User: The target is lysozyme from Afipia.

Target sequence: MLTSAIAPAVEPLRMGPAGLELLRAFESCMKAVPNRKGFFATYMDSAGVLTIGWGHTNHHLPRFASGAIWSHAECDAALAGDMMTFERHVHDLCHIHLEQHEFDALVSWSFNTGGPAHATLWRKLNAGDRAAVPRELAKWNRAGGRVLAGLTRRRKAEGLMFAGDVKGALALAHA

Starting binder: DDDEEIDRRFRELLRAFGLDPDEYSFNPRRGRLFGPGDPDFDDNPERARAFRRRLREFERWVRSL

Predicted starting complex, target first:
Amino acid sequence: MLTSAIAPAVEPLRMGPAGLELLRAFESCMKAVPNRKGFFATYMDSAGVLTIGWGHTNHHLPRFASGAIWSHAECDAALAGDMMTFERHVHDLCHIHLEQHEFDALVSWSFNTGGPAHATLWRKLNAGDRAAVPRELAKWNRAGGRVLAGLTRRRKAEGLMFAGDVKGALALAHA
Amino acid sequence: DDDEEIDRRFRELLRAFGLDPDEYSFNPRRGRLFGPGDPDFDDNPERARAFRRRLREFERWVRSL
Repeated sequence: MLTSAIAPAVEPLRMGPAGLELLRAFESCMKAVPNRKGFFATYMDSAGVLTIGWGHTNHHLPRFASGAIWSHAECDAALAGDMMTFERHVHDLCHIHLEQHEFDALVSWSFNTGGPAHATLWRKLNAGDRAAVPRELAKWNRAGGRVLAGLTRRRKAEGLMFAGDVKGALALAHA
Repeated sequence: DDDEEIDRRFRELLRAFGLDPDEYSFNPRRGRLFGPGDPDFDDNPERARAFRRRLREFERWVRSL
């Protein structure tokens, strides 16, 4: 009888401390303001996109102008807001149980690539083939049609984290 | 919303060039194409040039949002 009503919703995972450390290590191209500790300026990323903080752009709120100066706290708040979109994407696309380290890896990958909703990774994962996930992640090492060594390293770290080698993932992210 | 329209147009662009939309992603935050393969279309440089032109137009449109 109790199971026939409404089963309690599983509390959705949120990015954990290990996943946050992984993501920040790879998003660490923040532009510090000279002689103003803890403050960060806007910059143009490699694609010419106006950026501040942990990879935050005007595609998401809050909006900012060229020349803006943000505190570390403002950068962290924007990251938290941006990350919610990708946490939701993982919850919407993955229909099987995820361990925290698996979830963290997928959020990091989604944050970087834009949340590719139709990636083959999702079909294999939802079929229970967890072992395929690091190999599928590794395929996402190109931007602008070119293999980038930084993306190869990032995908490998995310693959290690997904597979449960959290220490190895973080060691690679900080290398 | 803008993300849904971006995804729809991106997938249409990929299909128009015979690319598998399940193997590519566009990150509007980064303004960049991600994917496992090189979309140079092997032996068809005209098609590769046409794709890059359309991708640049798509990128400009996304930036205008």

All structures, and whether each swap strengthens or weakens binding, are computed predictions that no measurement has confirmed.

What does F34V do to the binder?

Expert: Phe34, on the binder's second strand, rests against the target's Asn112, Thr113, Trp140, Ala143 and Leu151. The swap is expected to reduce affinity. No reliable pose emerges, but valine is probably too short to cover the patch that the ring spans.

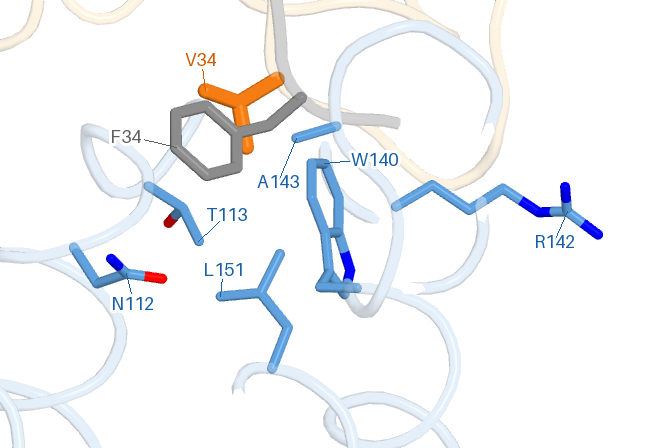
F34V beside target Thr113, Trp140 and Leu151, with the old side chain gray, the new one orange and target residues blue. The close-ups each come from a single predicted structure, whose polar contacts are dashed; the text goes by what most predictions agree on, which may be fewer bonds.

User: What about D38P?

Expert: The binder's loop residue Asp38 only grazes target Arg142 and Gly145. Predicted binding is essentially unchanged, so the starting design remains the current lead. Proline settles against target Gly145, perhaps making up for whatever the aspartate provides.

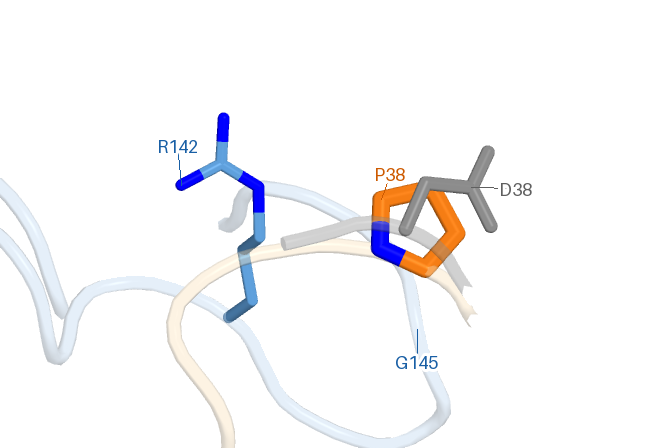
D38P near target Arg142 and Gly145.

User: And D38A?

Expert: This removes the same light touch of aspartate on target Arg142 and Gly145. The predicted effect is negative, and the variant cannot be placed with confidence. Aspartate and proline may both support a loop shape that alanine holds less well.

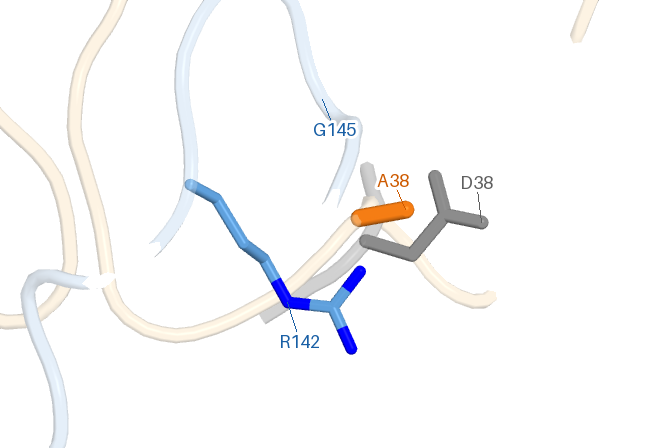
D38A near target Arg142 and Gly145.

User: How does P39F fare?

Expert: Pro39, in the same binder loop, has no lasting contact with the target. This variant is predicted to bind far more tightly and becomes the current lead. Phe39 lies against target Gly144 and Gly145, whose lack of side chains likely lets a flat ring approach the backbone. Binder Gly35 also gains a backbone hydrogen bond with target Arg142, and binder Pro36 takes over from Phe34 against target Trp140.

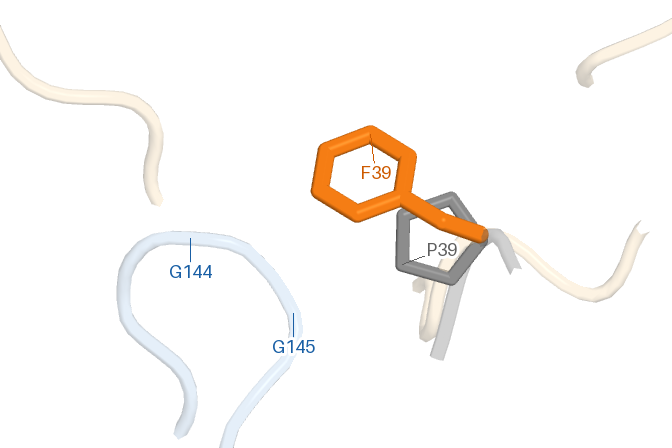
P39F beside target Gly144 and Gly145.

User: What happens with P28D?

Expert: Pro28, in the loop between the binder's strands, leans on target His59. Aspartate is predicted to diminish binding sharply. There is no dependable pose to inspect, though losing the ring may cost both nonpolar contact and loop rigidity.

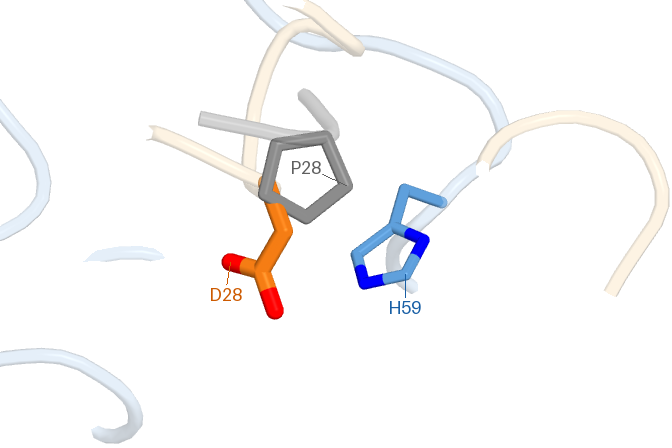
P28D beside target His59.

User: What does D38Y do?

Expert: In the current lead, Asp38 still just brushes target Arg142 and Gly145. The predicted effect is strongly negative. Tyrosine makes no more of that contact despite its size. Elsewhere some packing is gained and some lost, and binder Asp22 loses a salt bridge to target Arg123, but the local contacts do not explain so large a drop.

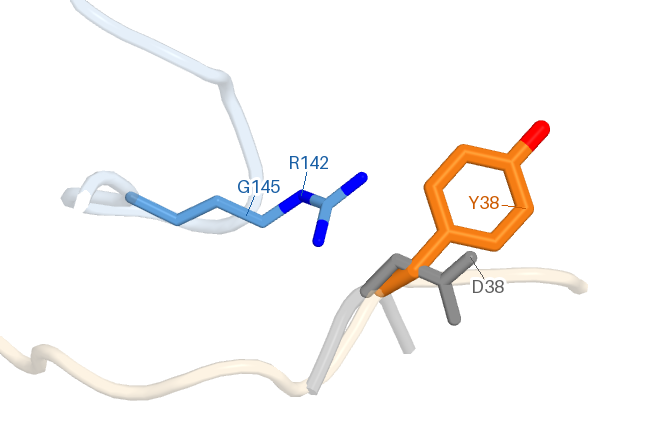
D38Y near target Arg142 and Gly145.

User: How about F34L?

Expert: Binder Phe34 now sits against target Thr113, Ala143 and Leu151. With leucine, the design is predicted to bind more weakly. Of those partners only Thr113 remains, and binder Arg32 loses touch with target Ala47. Together with the valine result, this suggests that the patch needs the ring's reach as well as its hydrophobicity.

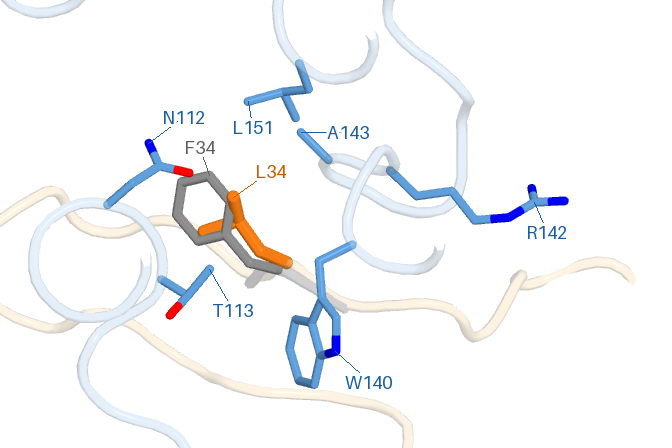
F34L among target Thr113, Ala143 and Leu151.

User: What if D3L, F26V and F34I come together?

Expert: Asp3, on the binder's first helix, hydrogen-bonds to target His59. Phe26, on its first strand, skims target Thr113 and Gly114, while Phe34 covers the patch just described. The combination is expected to reduce affinity greatly and yields no trustworthy pose. Losing the Phe34 ring is a plausible contributor, but the swaps cannot be separated.

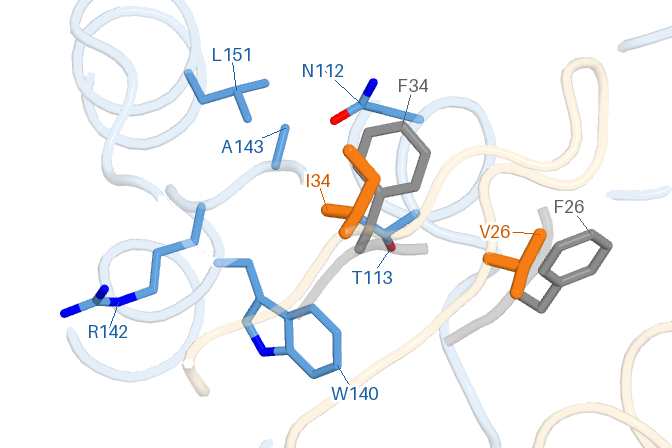
F34I and F26V, with target Asn112, Thr113, Ala143 and Leu151.

User: What comes of P36A?

Expert: The binder's loop residue Pro36 touches target Lys139 and Trp140, and its backbone hydrogen-bonds to target Arg142. Alanine is predicted to boost binding, so it joins Phe39 in the current lead. Ala36 keeps the packing, though the hydrogen bond is not seen in this variant. The contacts offer no clear reason for the gain.

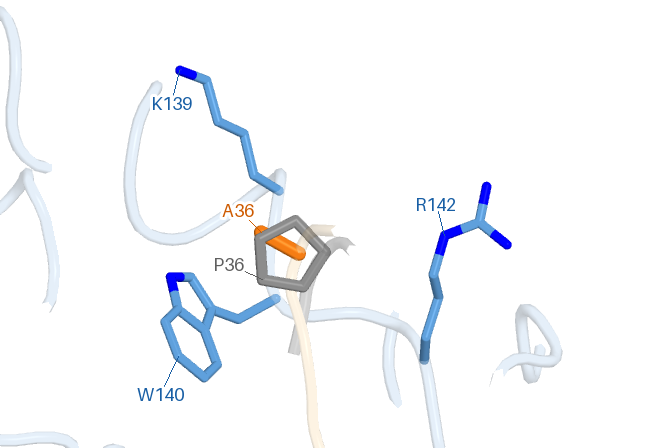
P36A beside target Lys139, Trp140 and Arg142.

User: And I6Q, L33N and D38L in one variant?

Expert: Ile6, on the binder's first helix, hardly reaches target His59, and Asp38 is similarly marginal at target Arg142 and Gly145. Leu33, on the second strand, shares a backbone hydrogen bond with target Gly144. The variant is predicted to bind much more weakly, with no convincing pose. Asparagine favors strands less than leucine and might loosen that pairing, although any of the swaps could contribute.

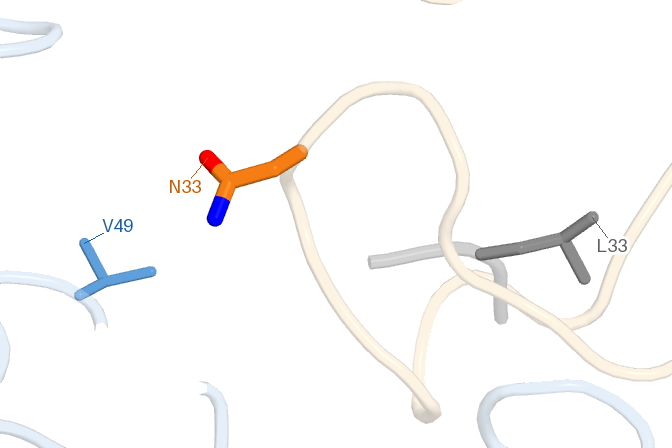
L33N near target Val49, with the variant laid onto the earlier design's pose.

User: What does A36S change?

Expert: Binder Ala36 nestles against target Lys139 and Trp140. A large negative effect is predicted. Serine keeps both contacts, and binder Asp38 even gains a salt bridge to target Arg142, so the contacts leave the loss unexplained. One possibility is that the hydroxyl sheds water without finding a hydrogen-bond partner.

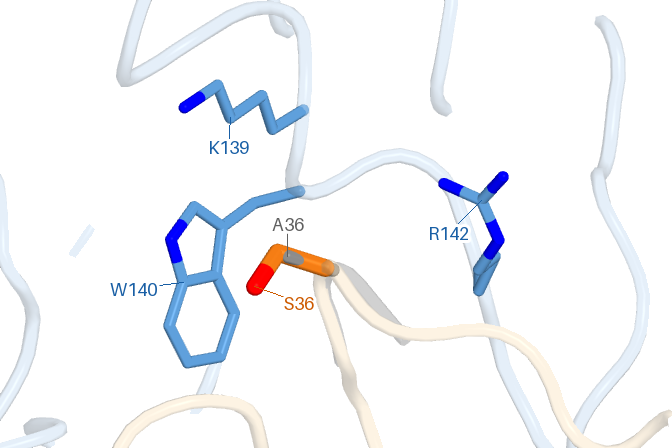
A36S beside target Lys139, Trp140 and Arg142.

User: How do D22K, N27E and A36E fare together?

Expert: The binder's loop residue Asp22 touches target His118 and forms a salt bridge with Arg123. Asn27, on the binder's first strand, hydrogen-bonds to the target backbone at Phe111 and Asn112 and lies against Thr113 and Gly114. Binder Ala36 meets target Lys139 and Trp140.

These swaps are predicted to diminish binding severely, and the pose is uncertain. None is isolated, but lysine could repel target Arg123, and a glutamate side chain cannot donate hydrogen bonds as asparagine's does.

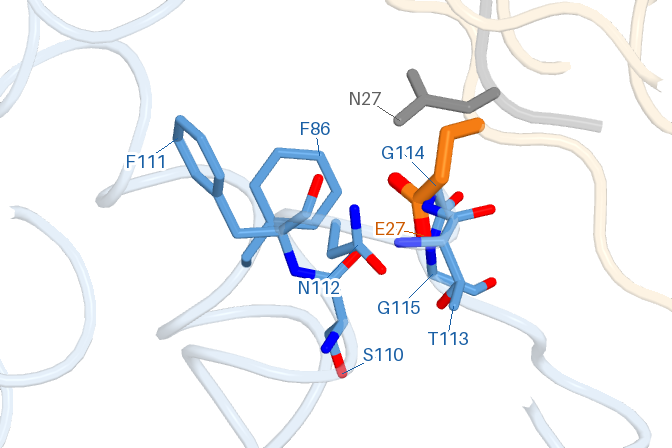
N27E near target Phe111, Asn112, Thr113 and Gly114, with the variant laid onto the earlier design's pose.

User: What about R32G?

Expert: Arg32, on the binder's second strand, rests on target Ala47. Glycine is expected to reduce affinity. It makes no stable target contact, and binder Asn27 loses its bond to target Phe111. Removing the side chain probably sacrifices packing and makes the strand more flexible.

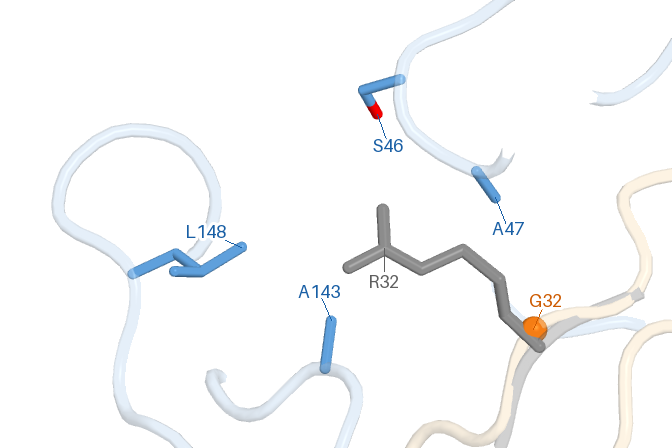
R32G near target Ser46, Ala47 and Ala143.

User: What happens with D22T, R32V and F39T?

Expert: Binder Asp22 meets target His118 and Arg123, binder Arg32 meets target Ala47, and binder Phe39 covers target Gly144 and Gly145. The predicted effect is positive, and all three swaps enter the current lead.

Thr22 keeps the His118 contact without the salt bridge, Val32 sits against target Ala143, and Thr39 only grazes Gly145. Binder Asp38 now presses against target Arg142. Valine's preference for strands may help, which would fit the glycine result, but no single swap can take the credit.

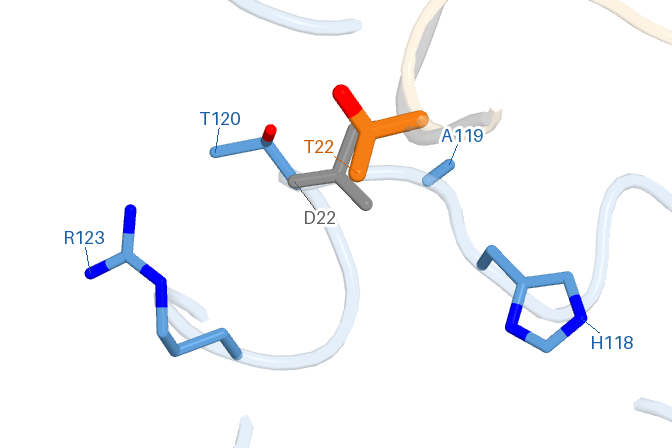
D22T near target His118, Thr120 and Arg123.

User: And P28L?

Expert: Binder Pro28 still leans on target His59. The predicted effect is about neutral, so the current lead keeps proline. Leucine holds that contact, and binder Asp7 gains a hydrogen bond to target His118, while bonds to target His59, Phe111 and Arg142 drop away. Given the aspartate result, nonpolar contact seems to matter more here than proline's rigidity.

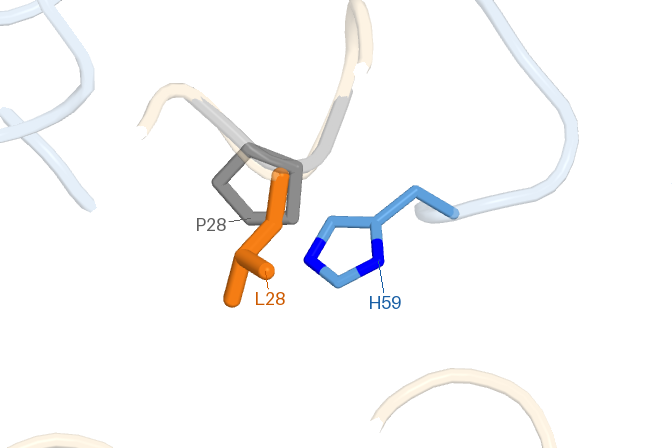
P28L beside target His59.

User: How does G37Y do?

Expert: Gly37, in a binder loop, makes only glancing contact with target Arg142. The variant is predicted to bind far more weakly. Tyrosine reaches target Gly145 and binder Phe34 regains target Trp140, but binder Ala36 loses the backbone bond to Arg142 that it has in the current lead. Glycine may allow a bend that tyrosine strains.

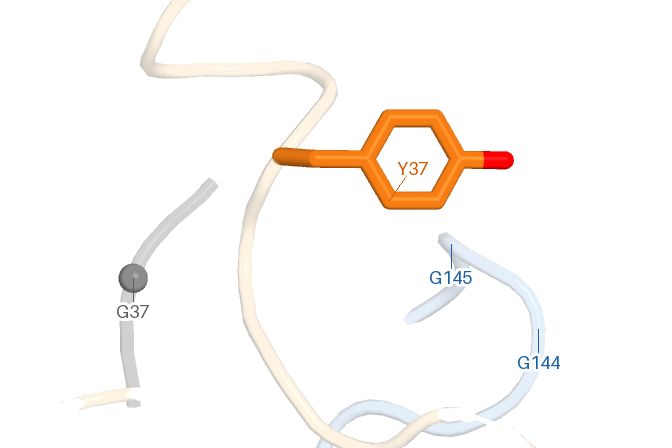
G37Y near target Gly144 and Gly145, with the old binder laid onto the new pose.

User: What is the effect of R29Y?

Expert: Arg29, between the binder's strands, hydrogen-bonds to the backbone of target Gly55 and Phe111. Its own backbone bonds to target Thr57, and it lies along target Thr57, His60 and Phe111. Tyrosine is predicted to diminish binding. It keeps the Thr57 bond and touches target His59, His60 and Phe86, but that packing apparently cannot replace the hydrogen bonds of arginine's side chain.

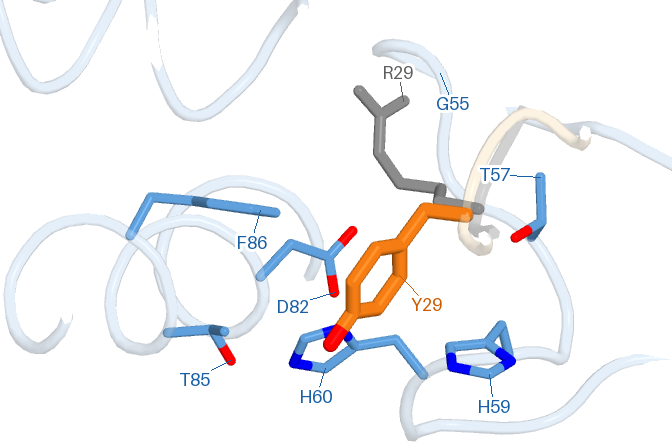
R29Y among target Gly55, Thr57, His59, His60 and Phe86.

User: What about S25N, L33R and G37D together?

Expert: Ser25, on the binder's first strand, hydrogen-bonds to the backbone of target Thr113 and fits against Pro116 and Trp140. Binder Leu33 pairs with the backbone of target Gly144, and binder Gly37 skims target Arg142. This set is expected to reduce affinity steeply, and no reliable pose results. Crowding at position 25 or loop strain at 37 is plausible, but each swap's share is unknown.

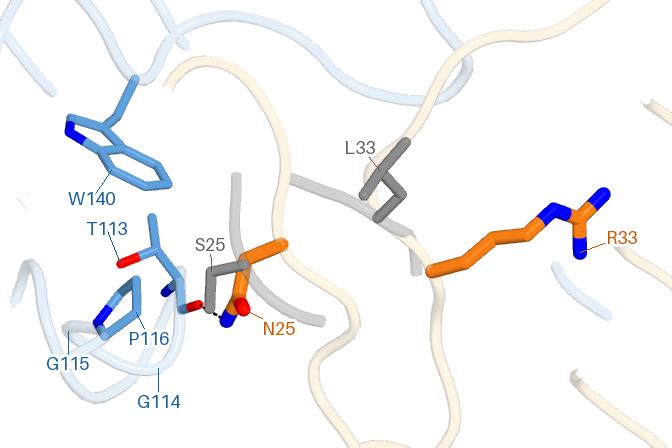
S25N and L33R, with target Thr113, Pro116 and Trp140.

User: Which design comes out best, and what does this target want from a binder?

Expert: The best carries D22T, R32V, P36A and P39T relative to the start, and is predicted to bind far more tightly, with a confidently modelled interface.

Its sequence: DDDEEIDRRFRELLRAFGLDPTEYSFNPRRGVLFGAGDTDFDDNPERARAFRRRLREFERWVRSL

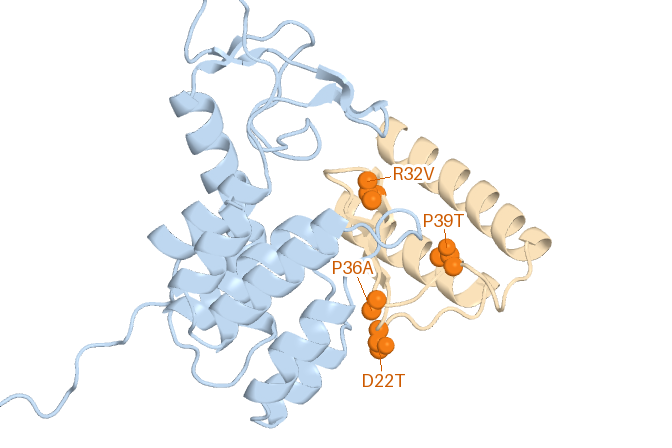
The final complex, with the target pale blue, the binder pale orange and side chains that differ from the start as orange spheres.

The predictions favor a binder whose strands and adjoining loops grip the target's backbone. Binder Ser25, Asn27 and Arg29 supply side-chain hydrogen bonds, though only Arg29 is varied alone, while binder Leu33 and Gly35 pair backbone to backbone with target Gly144 and Arg142.

Around those bonds, they favor phenylalanine at binder position 34 against target Thr113, Ala143 and Leu151, alanine at 36 beside target Trp140, proline or leucine at 28 against target His59, and glycine at 37. The binder's Thr22, Val32 and Thr39 are supported only as a set, which shows that a ring at 39, though predicted to help, is not essential.

The swaps to avoid, by these predictions, are smaller aliphatic residues at 34, aspartate at 28, glycine at 32, serine at 36, alanine at 38, and tyrosine at 29, 37 or 38.